Changes to an antibody Fv against a bacterial DUF433 domain-containing protein

A tryptophan on a helix was the landmark of the site on the target, a bacterial DUF433 domain-containing protein. With a neighbouring phenylalanine, it formed an aromatic patch beside an acidic stretch. Every structure and binding effect described here was predicted by computation, and none was measured.

Target sequence: MIDWSTCPAVERDPARVSGAWLFCGTRVPVAALFENLEDDASVHQFVEWFPGVTMEQARTVLEQSARSALAVA

Starting Fv: VH: QVQLVQSGAEVKKPGASVKVSCKGSGYSFEFNAMHWVRQAPGQRLEWIGEILIPFRIAKYNQKFKGRVTLTVDISASTAYMELSSLRSEDTAVYYCARGALAGRYRPFRIWGQGTLVTVSS VL: DVVMTQSPLSLPVTPGEPASISCRSSQSLLNSDGNTLLNWYLQKPGQSPQLLIYGVSNRASGVPDRFSGSGSGTDFTLKISRVEAEDVGVYYCMQSLQLPYTFGQGTKVEIK

The two are predicted to dock like this:
Amino acid sequence: MIDWSTCPAVERDPARVSGAWLFCGTRVPVAALFENLEDDASVHQFVEWFPGVTMEQARTVLEQSARSALAVA
Amino acid sequence: QVQLVQSGAEVKKPGASVKVSCKGSGYSFEFNAMHWVRQAPGQRLEWIGEILIPFRIAKYNQKFKGRVTLTVDISASTAYMELSSLRSEDTAVYYCARGALAGRYRPFRIWGQGTLVTVSS
Amino acid sequence: DVVMTQSPLSLPVTPGEPASISCRSSQSLLNSDGNTLLNWYLQKPGQSPQLLIYGVSNRASGVPDRFSGSGSGTDFTLKISRVEAEDVGVYYCMQSLQLPYTFGQGTKVEIK
Repeated sequence: MIDWSTCPAVERDPARVSGAWLFCGTRVPVAALFENLEDDASVHQFVEWFPGVTMEQARTVLEQSARSALAVA
Repeated sequence: QVQLVQSGAEVKKPGASVKVSCKGSGYSFEFNAMHWVRQAPGQRLEWIGEILIPFRIAKYNQKFKGRVTLTVDISASTAYMELSSLRSEDTAVYYCARGALAGRYRPFRIWGQGTLVTVSS
Repeated sequence: DVVMTQSPLSLPVTPGEPASISCRSSQSLLNSDGNTLLNWYLQKPGQSPQLLIYGVSNRASGVPDRFSGSGSGTDFTLKISRVEAEDVGVYYCMQSLQLPYTFGQGTKVEIK
């Protein structure tokens, strides 16, 4: 399980979008990125669709996920 | 869990309209697409249209031109399909299905339970 | 519209035996990006459709590996290596290359 609390690109507020992890400064859930990537959208397409999300934020979220998967000595 | 729950069965007379609802849960409703598909008794599945929810962009099968309207209420996580000027040939089970905003293959991964609409005199 | 044609329309099978369903399209389903937009659904009795295969050969999550898809261009095949009782229902191919998306007539698989 990824600990999003350590990710600088995301934020969470119990009063916003039911407490979902959101890209900072937006109402776009981190989950939406992965849902759309699962449907074979690109990160470029996602950022174009949701311009409040920056490419840097999306890449930071993906790097956090990749570090969790690559945590092997 | 990801779920699409549709409104209940409807019986309508020719010339009326019907509005079927589809409530999504367990996923980011606003940031995905919704499709509508129908199945008349003993017939193949027939695509009605799609709505790209975040953009409110709808595209329709030209077969239904002028008779179908797709809308959403994001605060209720609910999509709607309204079909007007009903005829007996519109008797079918109507499904909502979650789809992609874009994608390589564009399958409908999750389907609602279906809503029977019966049009009879 | 792209016309999708399935054969056979009715397929009685004996449990444990293989089954094969053909789907043909009236034009190539190959997209300019090199992907082929052919998907398969199963509608079990009394249920809504469920995704089985997307992009010709990719199994959806939770779909047993006895299901496989193949084909290219205009000719596609769904195979069930050993039919089980829960596999009964109507199988549909769908093209998602261009609007309107269109489905085949369906192939009803039933136990004989």

Numbering runs sequentially along each chain rather than by an antibody scheme. At the start, heavy-chain F55, L101 and A102 lay against target W49, while heavy-chain F31 covered target V28, P29, A32 and F50. Heavy-chain S28 and N32 hydrogen-bonded to target E35, and arginines of CDR-H3 formed salt bridges with target D39 and D40. Each mutant was made from, and compared with, the best design so far, called the incumbent.

1. Heavy-chain G99E underperformed the starting design in silico. The glycine, in CDR-H3, had only grazed target D39, and the mutant could not be placed reliably on the target. A carboxylate so near an acidic patch may have been repelled. The starting design remained the incumbent.

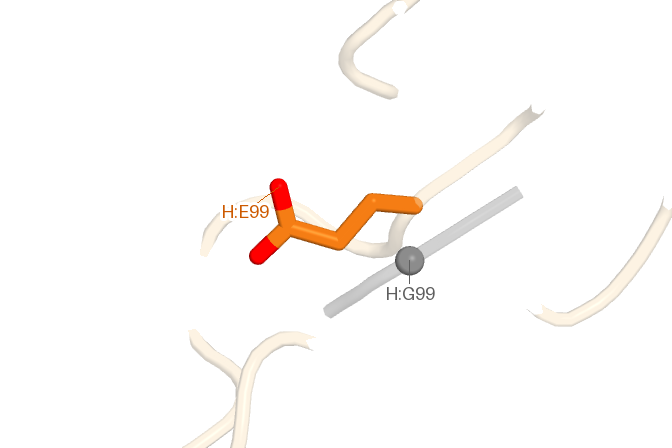
Heavy-chain G99E, with the old residue gray and the new one orange; target residues, blue in close-ups, are too distant to be drawn here. The close-ups each come from a single predicted structure, whose polar contacts are dashed; some don't hold up in repeat predictions, and the text doesn't count them.

2. Heavy-chain S28T + heavy-chain P107S + light-chain Y54N gave a better predicted binder, which became the incumbent. In CDR-H1, threonine kept the serine's hydrogen bonds to target E35 and rested against target P29 and E35 instead of A32. The new CDR-H3 serine brushed target D39, and the light-chain framework asparagine hydrogen-bonded to target D40; neither predecessor had made a steady contact. Heavy-chain E30 gained a salt bridge to target R27, heavy-chain F31 exchanged target A32 and N36 for V17 and R27, and heavy-chain P54 left target F50. No single change could be credited.

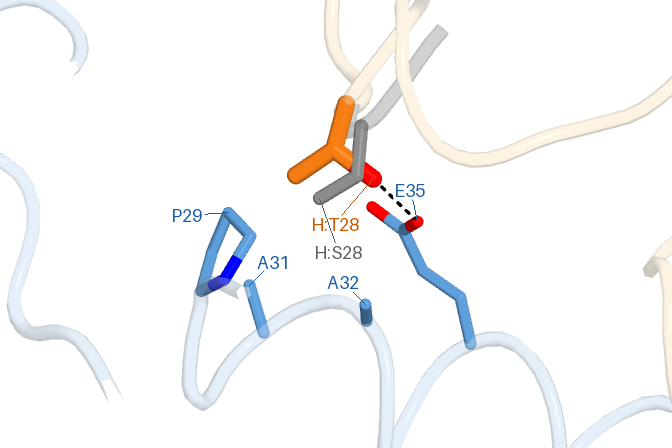
Heavy-chain S28T beside target P29, A31, A32 and E35.

3. Heavy-chain Y27M + heavy-chain L52I + light-chain D33T was predicted to destabilize the complex greatly and was dropped. The CDR-H2 leucine had leaned on target W49, while the tyrosine and aspartate had only skimmed target E35 and Q45, respectively. No dependable binding mode remained. Isoleucine branches closer to the backbone and may have fitted the tryptophan poorly, but either other change could have been responsible.

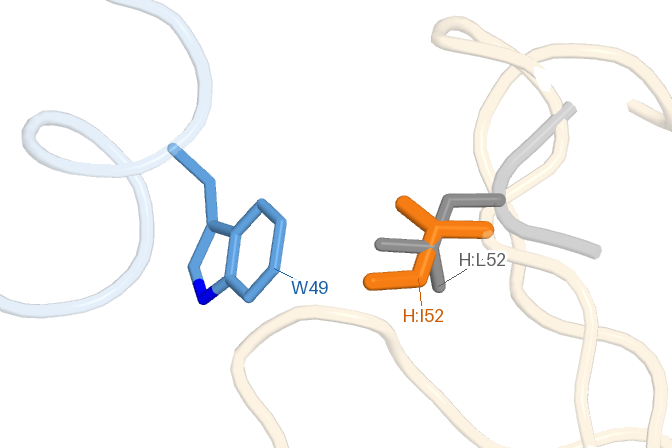
Heavy-chain L52I next to target W49.

4. Heavy-chain T28H made a far poorer predicted binder, so threonine stayed. It had fitted against target P29 and E35, holding the latter through backbone and side-chain hydrogen bonds. With histidine, the position of the Fv became uncertain. The ring was probably too bulky to reproduce the bonding geometry of a small hydroxyl residue.

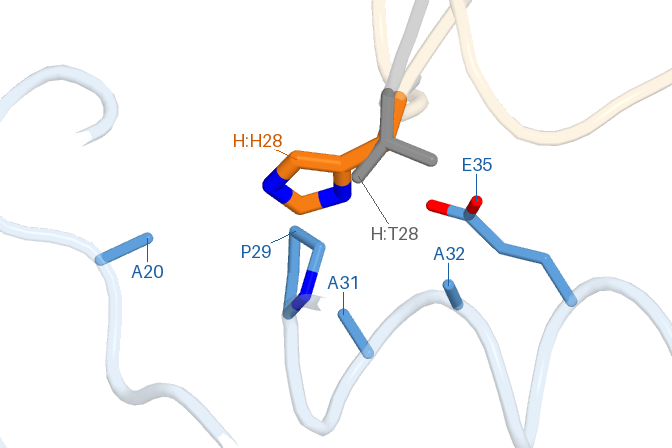
Heavy-chain T28H with target A20, P29, A31, A32 and E35.

5. Heavy-chain F55M + L101F + Y105W underperformed in silico and was set aside. Methionine scarcely reached target W49, where the CDR-H2 phenylalanine had packed. Heavy-chain F101 still met target W49 but lacked the leucine's contact with F50 and its backbone hydrogen bonds to N36 and W49. Heavy-chain W105 rested on target D40 as tyrosine had. Among other shifts, heavy-chain F31 regained target A32 and N36, and heavy-chain E30 lost its salt bridge. The losses at heavy-chain position 101 offered a plausible cause, though not an isolated one.

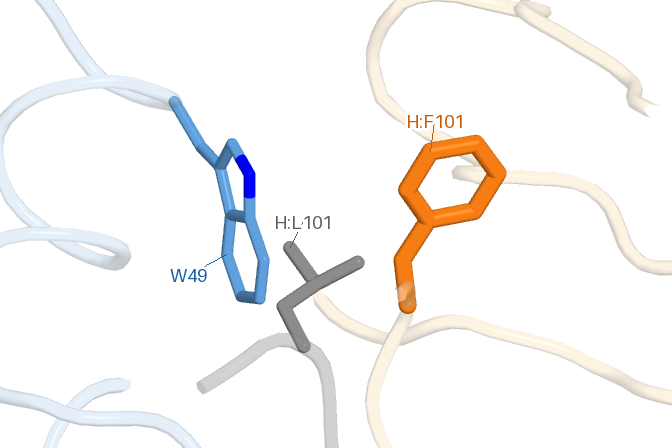
Heavy-chain L101F at target W49, with the old binder laid onto the new pose.

6. With heavy-chain G99T, the mutant outperformed the incumbent in silico and replaced it. Threonine, like glycine, made only glancing contact with target D39. Heavy-chain L101 lost its backbone hydrogen bond to target W49, and heavy-chain A102 its packing against target N36, so the contacts did not explain the gain. Threonine may have restrained the loop without bringing glutamate's negative charge.

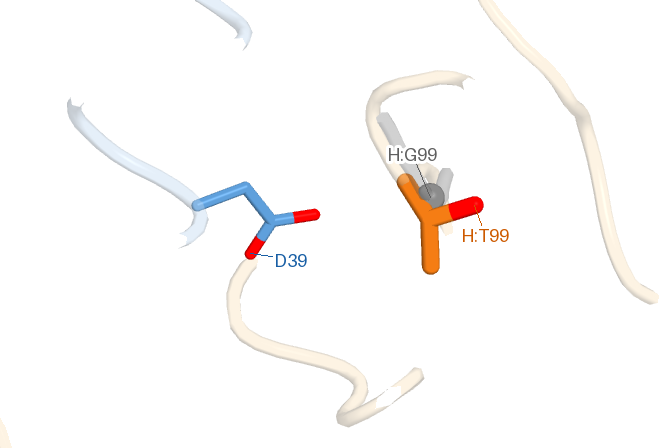
Heavy-chain G99T near target D39.

7. Heavy-chain F31G was predicted to destabilize the complex severely, and phenylalanine was retained. Its ring had spanned target V17, R27, P29 and F50, and without it no convincing complex emerged. Glycine presumably left that largely nonpolar surface uncovered and may also have loosened CDR-H1.

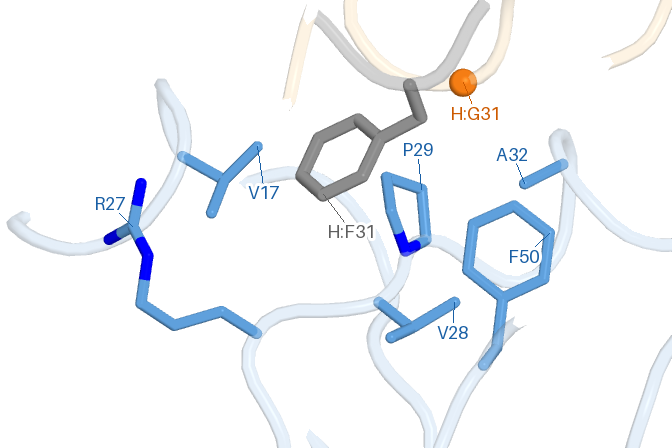
Heavy-chain F31G laid onto the earlier design's pose, with target V17, R27, V28, P29, A32 and F50.

8. Heavy-chain A102T underperformed by a wide margin in silico and was discarded. The CDR-H3 alanine had nestled against target Q45 and W49 while its backbone hydrogen-bonded to target N36. The mutant found no reliable placement, suggesting that a space suited to a methyl group could not take a branched side chain.

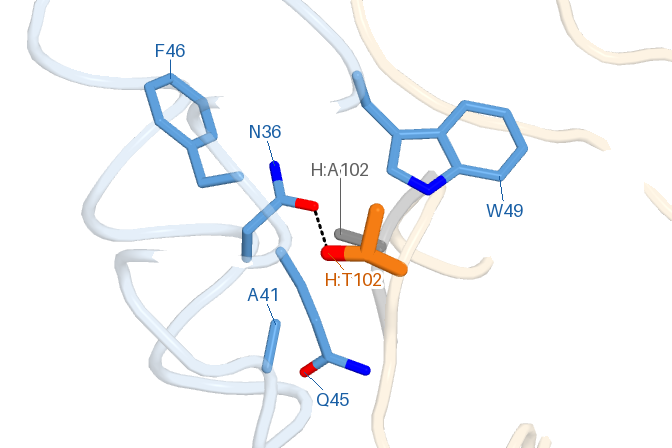
Heavy-chain A102T among target N36, A41, Q45, F46 and W49.

9. Heavy-chain Y27E + heavy-chain A102V + light-chain D33R produced a much poorer predicted binder, leaving the incumbent in place. The tyrosine and aspartate had been marginal to the interface, whereas the alanine had engaged target N36, Q45 and W49. The mutant's binding mode was unresolved. Valine is shaped like threonine, so crowding was again a reasonable suspect, although the altered charges could have contributed.

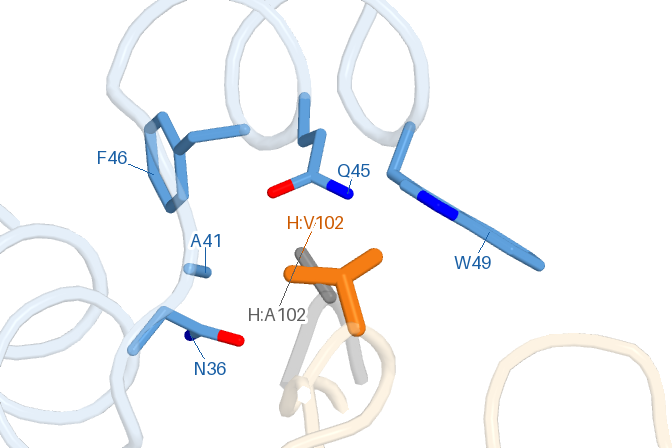
Heavy-chain A102V with target N36, A41, Q45, F46 and W49.

10. Heavy-chain R98K left predicted stability about unchanged and was not adopted. This CDR-H3 arginine had formed a salt bridge with target D39 at the start, but in the incumbent it merely brushed target E35. Lysine made no lasting contact. It preserved the positive charge, and apparently there was little direct interaction to lose.

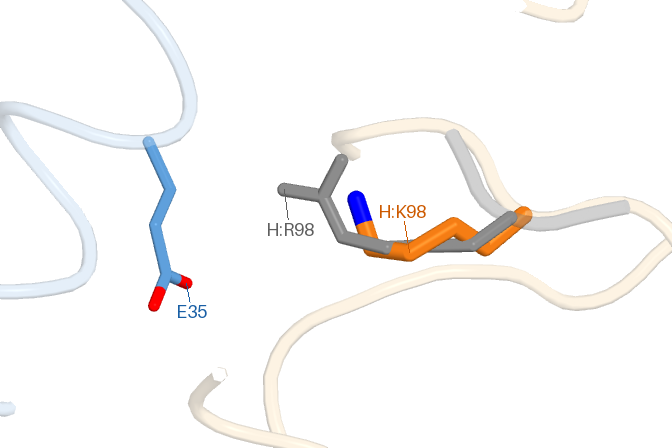
Heavy-chain R98K near target E35.

11. Heavy-chain G103S was predicted to stabilize the complex and was carried forward. The CDR-H3 glycine had hovered at the edge of target N36, D39 and A41. Serine settled against D39 and hydrogen-bonded to it. The gain likely came from giving that aspartate another polar partner with very little added bulk.

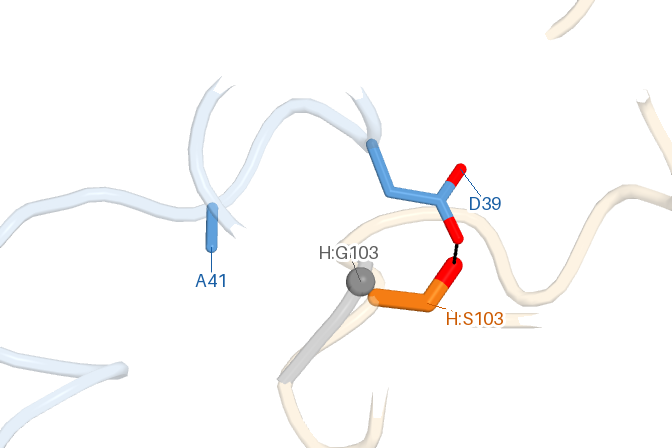
Heavy-chain G103S beside target D39 and A41.

12. Heavy-chain L101F + A102I + R104E underperformed badly in silico and was rejected. The leucine and alanine had tied the CDR-H3 backbone to target N36 and covered W49, while the arginine had held target D39 and D40. No trustworthy arrangement was found for the mutant. Extra bulk at the aromatic patch and a negative charge beside the aspartates were both plausible causes.

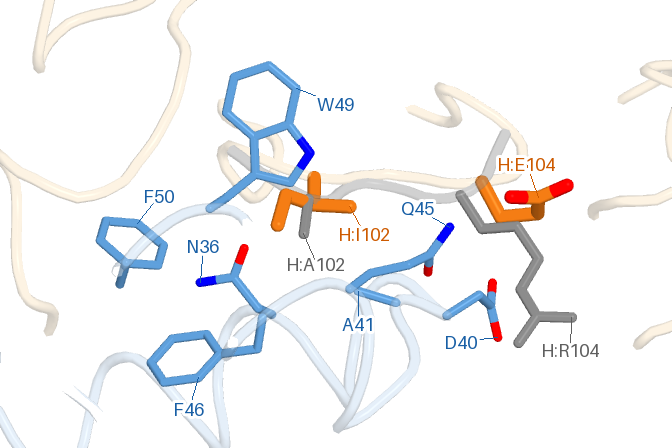
Heavy-chain A102I + R104E with target N36, D40, Q45, W49 and their neighbours.

13. Heavy-chain A102I alone was a far poorer predicted binder, and alanine stayed. A close fit against target N36, Q45 and W49 again gave way to an uncertain complex. This change was thus sufficient for a loss like that of mutant 12, though that did not clear its companions. Together with the threonine result, it pointed to a tight space, at least for side chains that branch near the backbone.

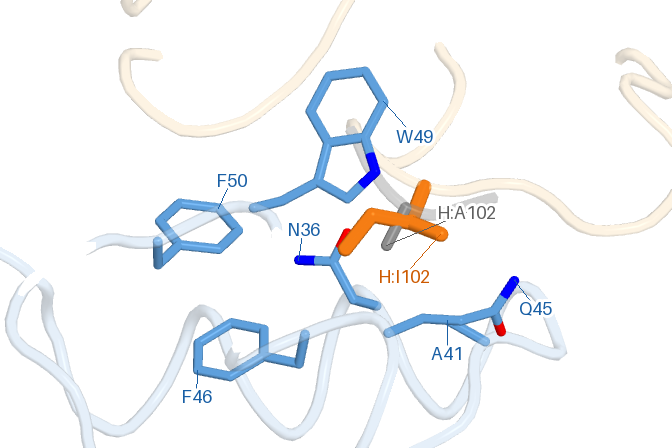
Heavy-chain A102I among target N36, A41, Q45, F46, W49 and F50.

14. Heavy-chain R104M performed on a par with the incumbent in silico and was not kept. Methionine preserved the backbone-to-backbone hydrogen bond with target D39 and the packing against D40. It gave up arginine's hydrogen bond to the D40 backbone but reached target Q45. A positive charge therefore seemed dispensable here, despite the acidic surroundings.

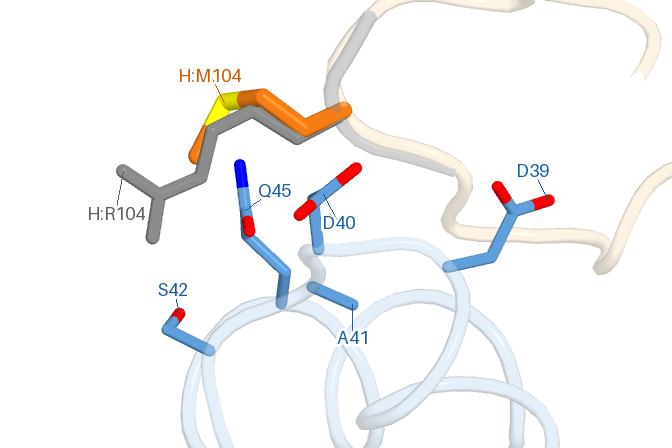
Heavy-chain R104M with target D39, D40, A41, S42 and Q45.

15. Light-chain N54H was neither a better nor a poorer predicted binder, so asparagine remained. Its hydrogen bond to target D40 dwindled to a faint contact with histidine. Meanwhile target D39 gained a salt bridge from heavy-chain R98 and lost its hydrogen bond from heavy-chain S103. These exchanges may have roughly cancelled.

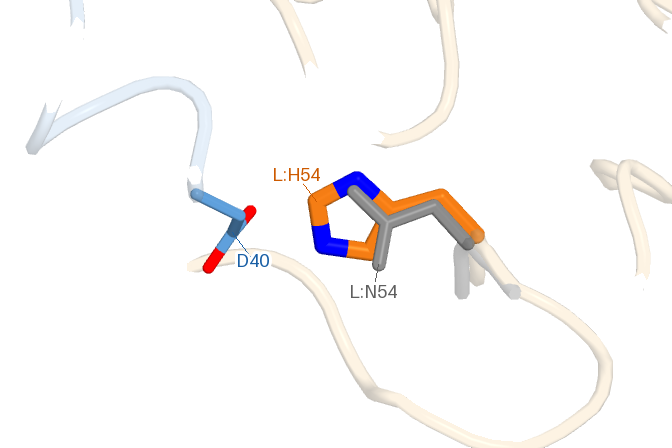
Light-chain N54H next to target D40.

16. For heavy-chain F31V, the prediction was a strongly destabilized complex, and the incumbent stood. Valine still touched target P29 and F50 and picked up A32, but it lacked the ring's contacts with V17 and R27. The salt bridge from heavy-chain E30 to target R27 also disappeared. Taken with the glycine mutant, this suggested that the position needed reach and a broad face as well as hydrophobicity.

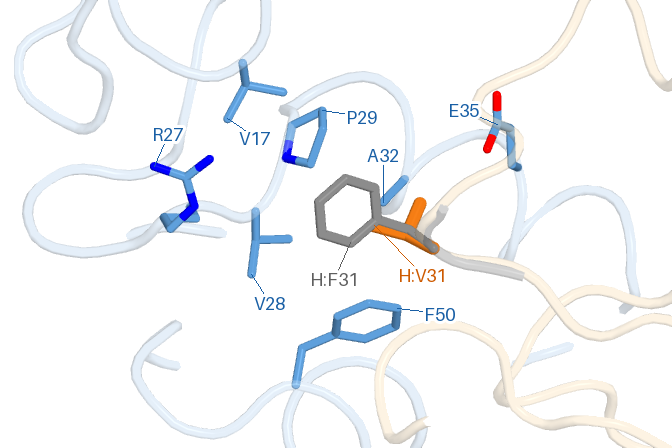
Heavy-chain F31V with target V17, R27, P29, A32, F50 and their neighbours.

17. Heavy-chain R104T roughly matched the incumbent in silico without displacing it. Threonine retained arginine's hydrogen bonds to the backbone of target D39 and D40, still lay against D40, and added a hydrogen bond to target Q45. As with methionine, backbone pairing and packing appeared to matter more than the identity of the side chain.

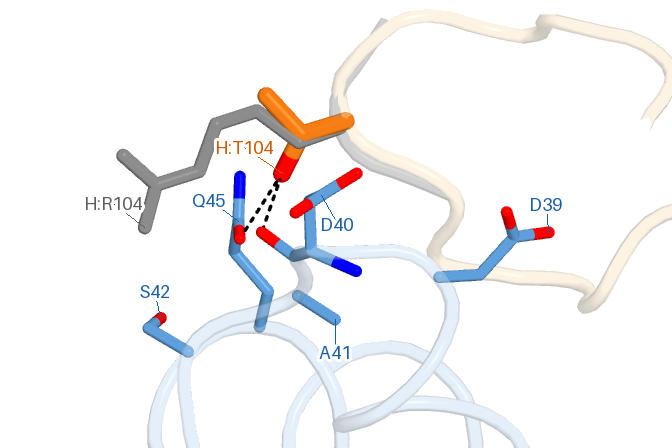
Heavy-chain R104T beside target D39, D40, A41, S42 and Q45.

18. Heavy-chain Y105H yielded a much poorer predicted binder and was dropped. Both rings rested on target D40 from CDR-H3, although the neighbouring heavy-chain R104 lost its hydrogen bond to the D40 backbone. Mutant 14 had lost that bond without penalty, so the contacts did not account for so large a drop.

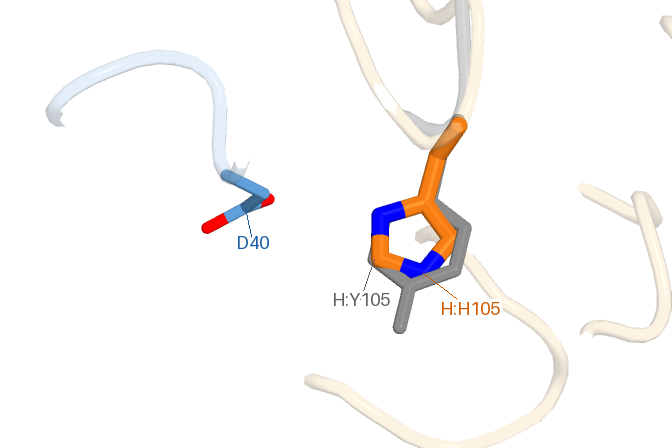
Heavy-chain Y105H at target D40.

The best design overall was mutant 11, carrying heavy-chain S28T + G99T + G103S + P107S and light-chain Y54N. It was a far better predicted binder than the starting Fv, and its interface was modelled with confidence.

Final Fv: VH: QVQLVQSGAEVKKPGASVKVSCKGSGYTFEFNAMHWVRQAPGQRLEWIGEILIPFRIAKYNQKFKGRVTLTVDISASTAYMELSSLRSEDTAVYYCARTALASRYRSFRIWGQGTLVTVSS VL: DVVMTQSPLSLPVTPGEPASISCRSSQSLLNSDGNTLLNWYLQKPGQSPQLLINGVSNRASGVPDRFSGSGSGTDFTLKISRVEAEDVGVYYCMQSLQLPYTFGQGTKVEIK

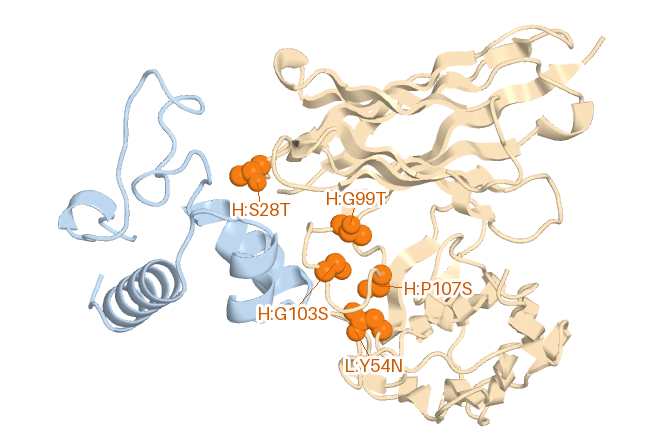
The whole final complex, with the target pale blue, the Fv pale orange and the side chains that differ from the start as orange spheres.

On the nonpolar side of the site, the predictions favored side chains closely matched to the available space. Heavy-chain position 31 did best with a large aromatic ring across target V17, R27, P29 and F50, flanked by the salt bridge from heavy-chain E30 to target R27. Heavy-chain position 102 did best with a small alanine against target Q45 and W49. Heavy-chain L52, F55 and L101 completed the cover of W49, though they were only ever changed in combinations, and the backbone of heavy-chain L101 and A102 bonded to target N36.

Along the acidic stretch, the predictions favored compact hydrogen-bond donors: threonine or the original serine at heavy-chain 28 for target E35, and serine at heavy-chain 103 for target D39. Heavy-chain R109 supplied a countercharge to target D39 and D40, while heavy-chain Y105 and light-chain N54 also met D40. Threonine was preferred at heavy-chain 99, for reasons the contacts left open. There was latitude for lysine at heavy-chain 98, methionine or threonine at heavy-chain 104, and histidine at light-chain 54. On the heavy chain, the predictions argued against shrinking F31, placing a branched residue at 102, putting histidine at 28 or 105, and adding an acidic side chain at 99.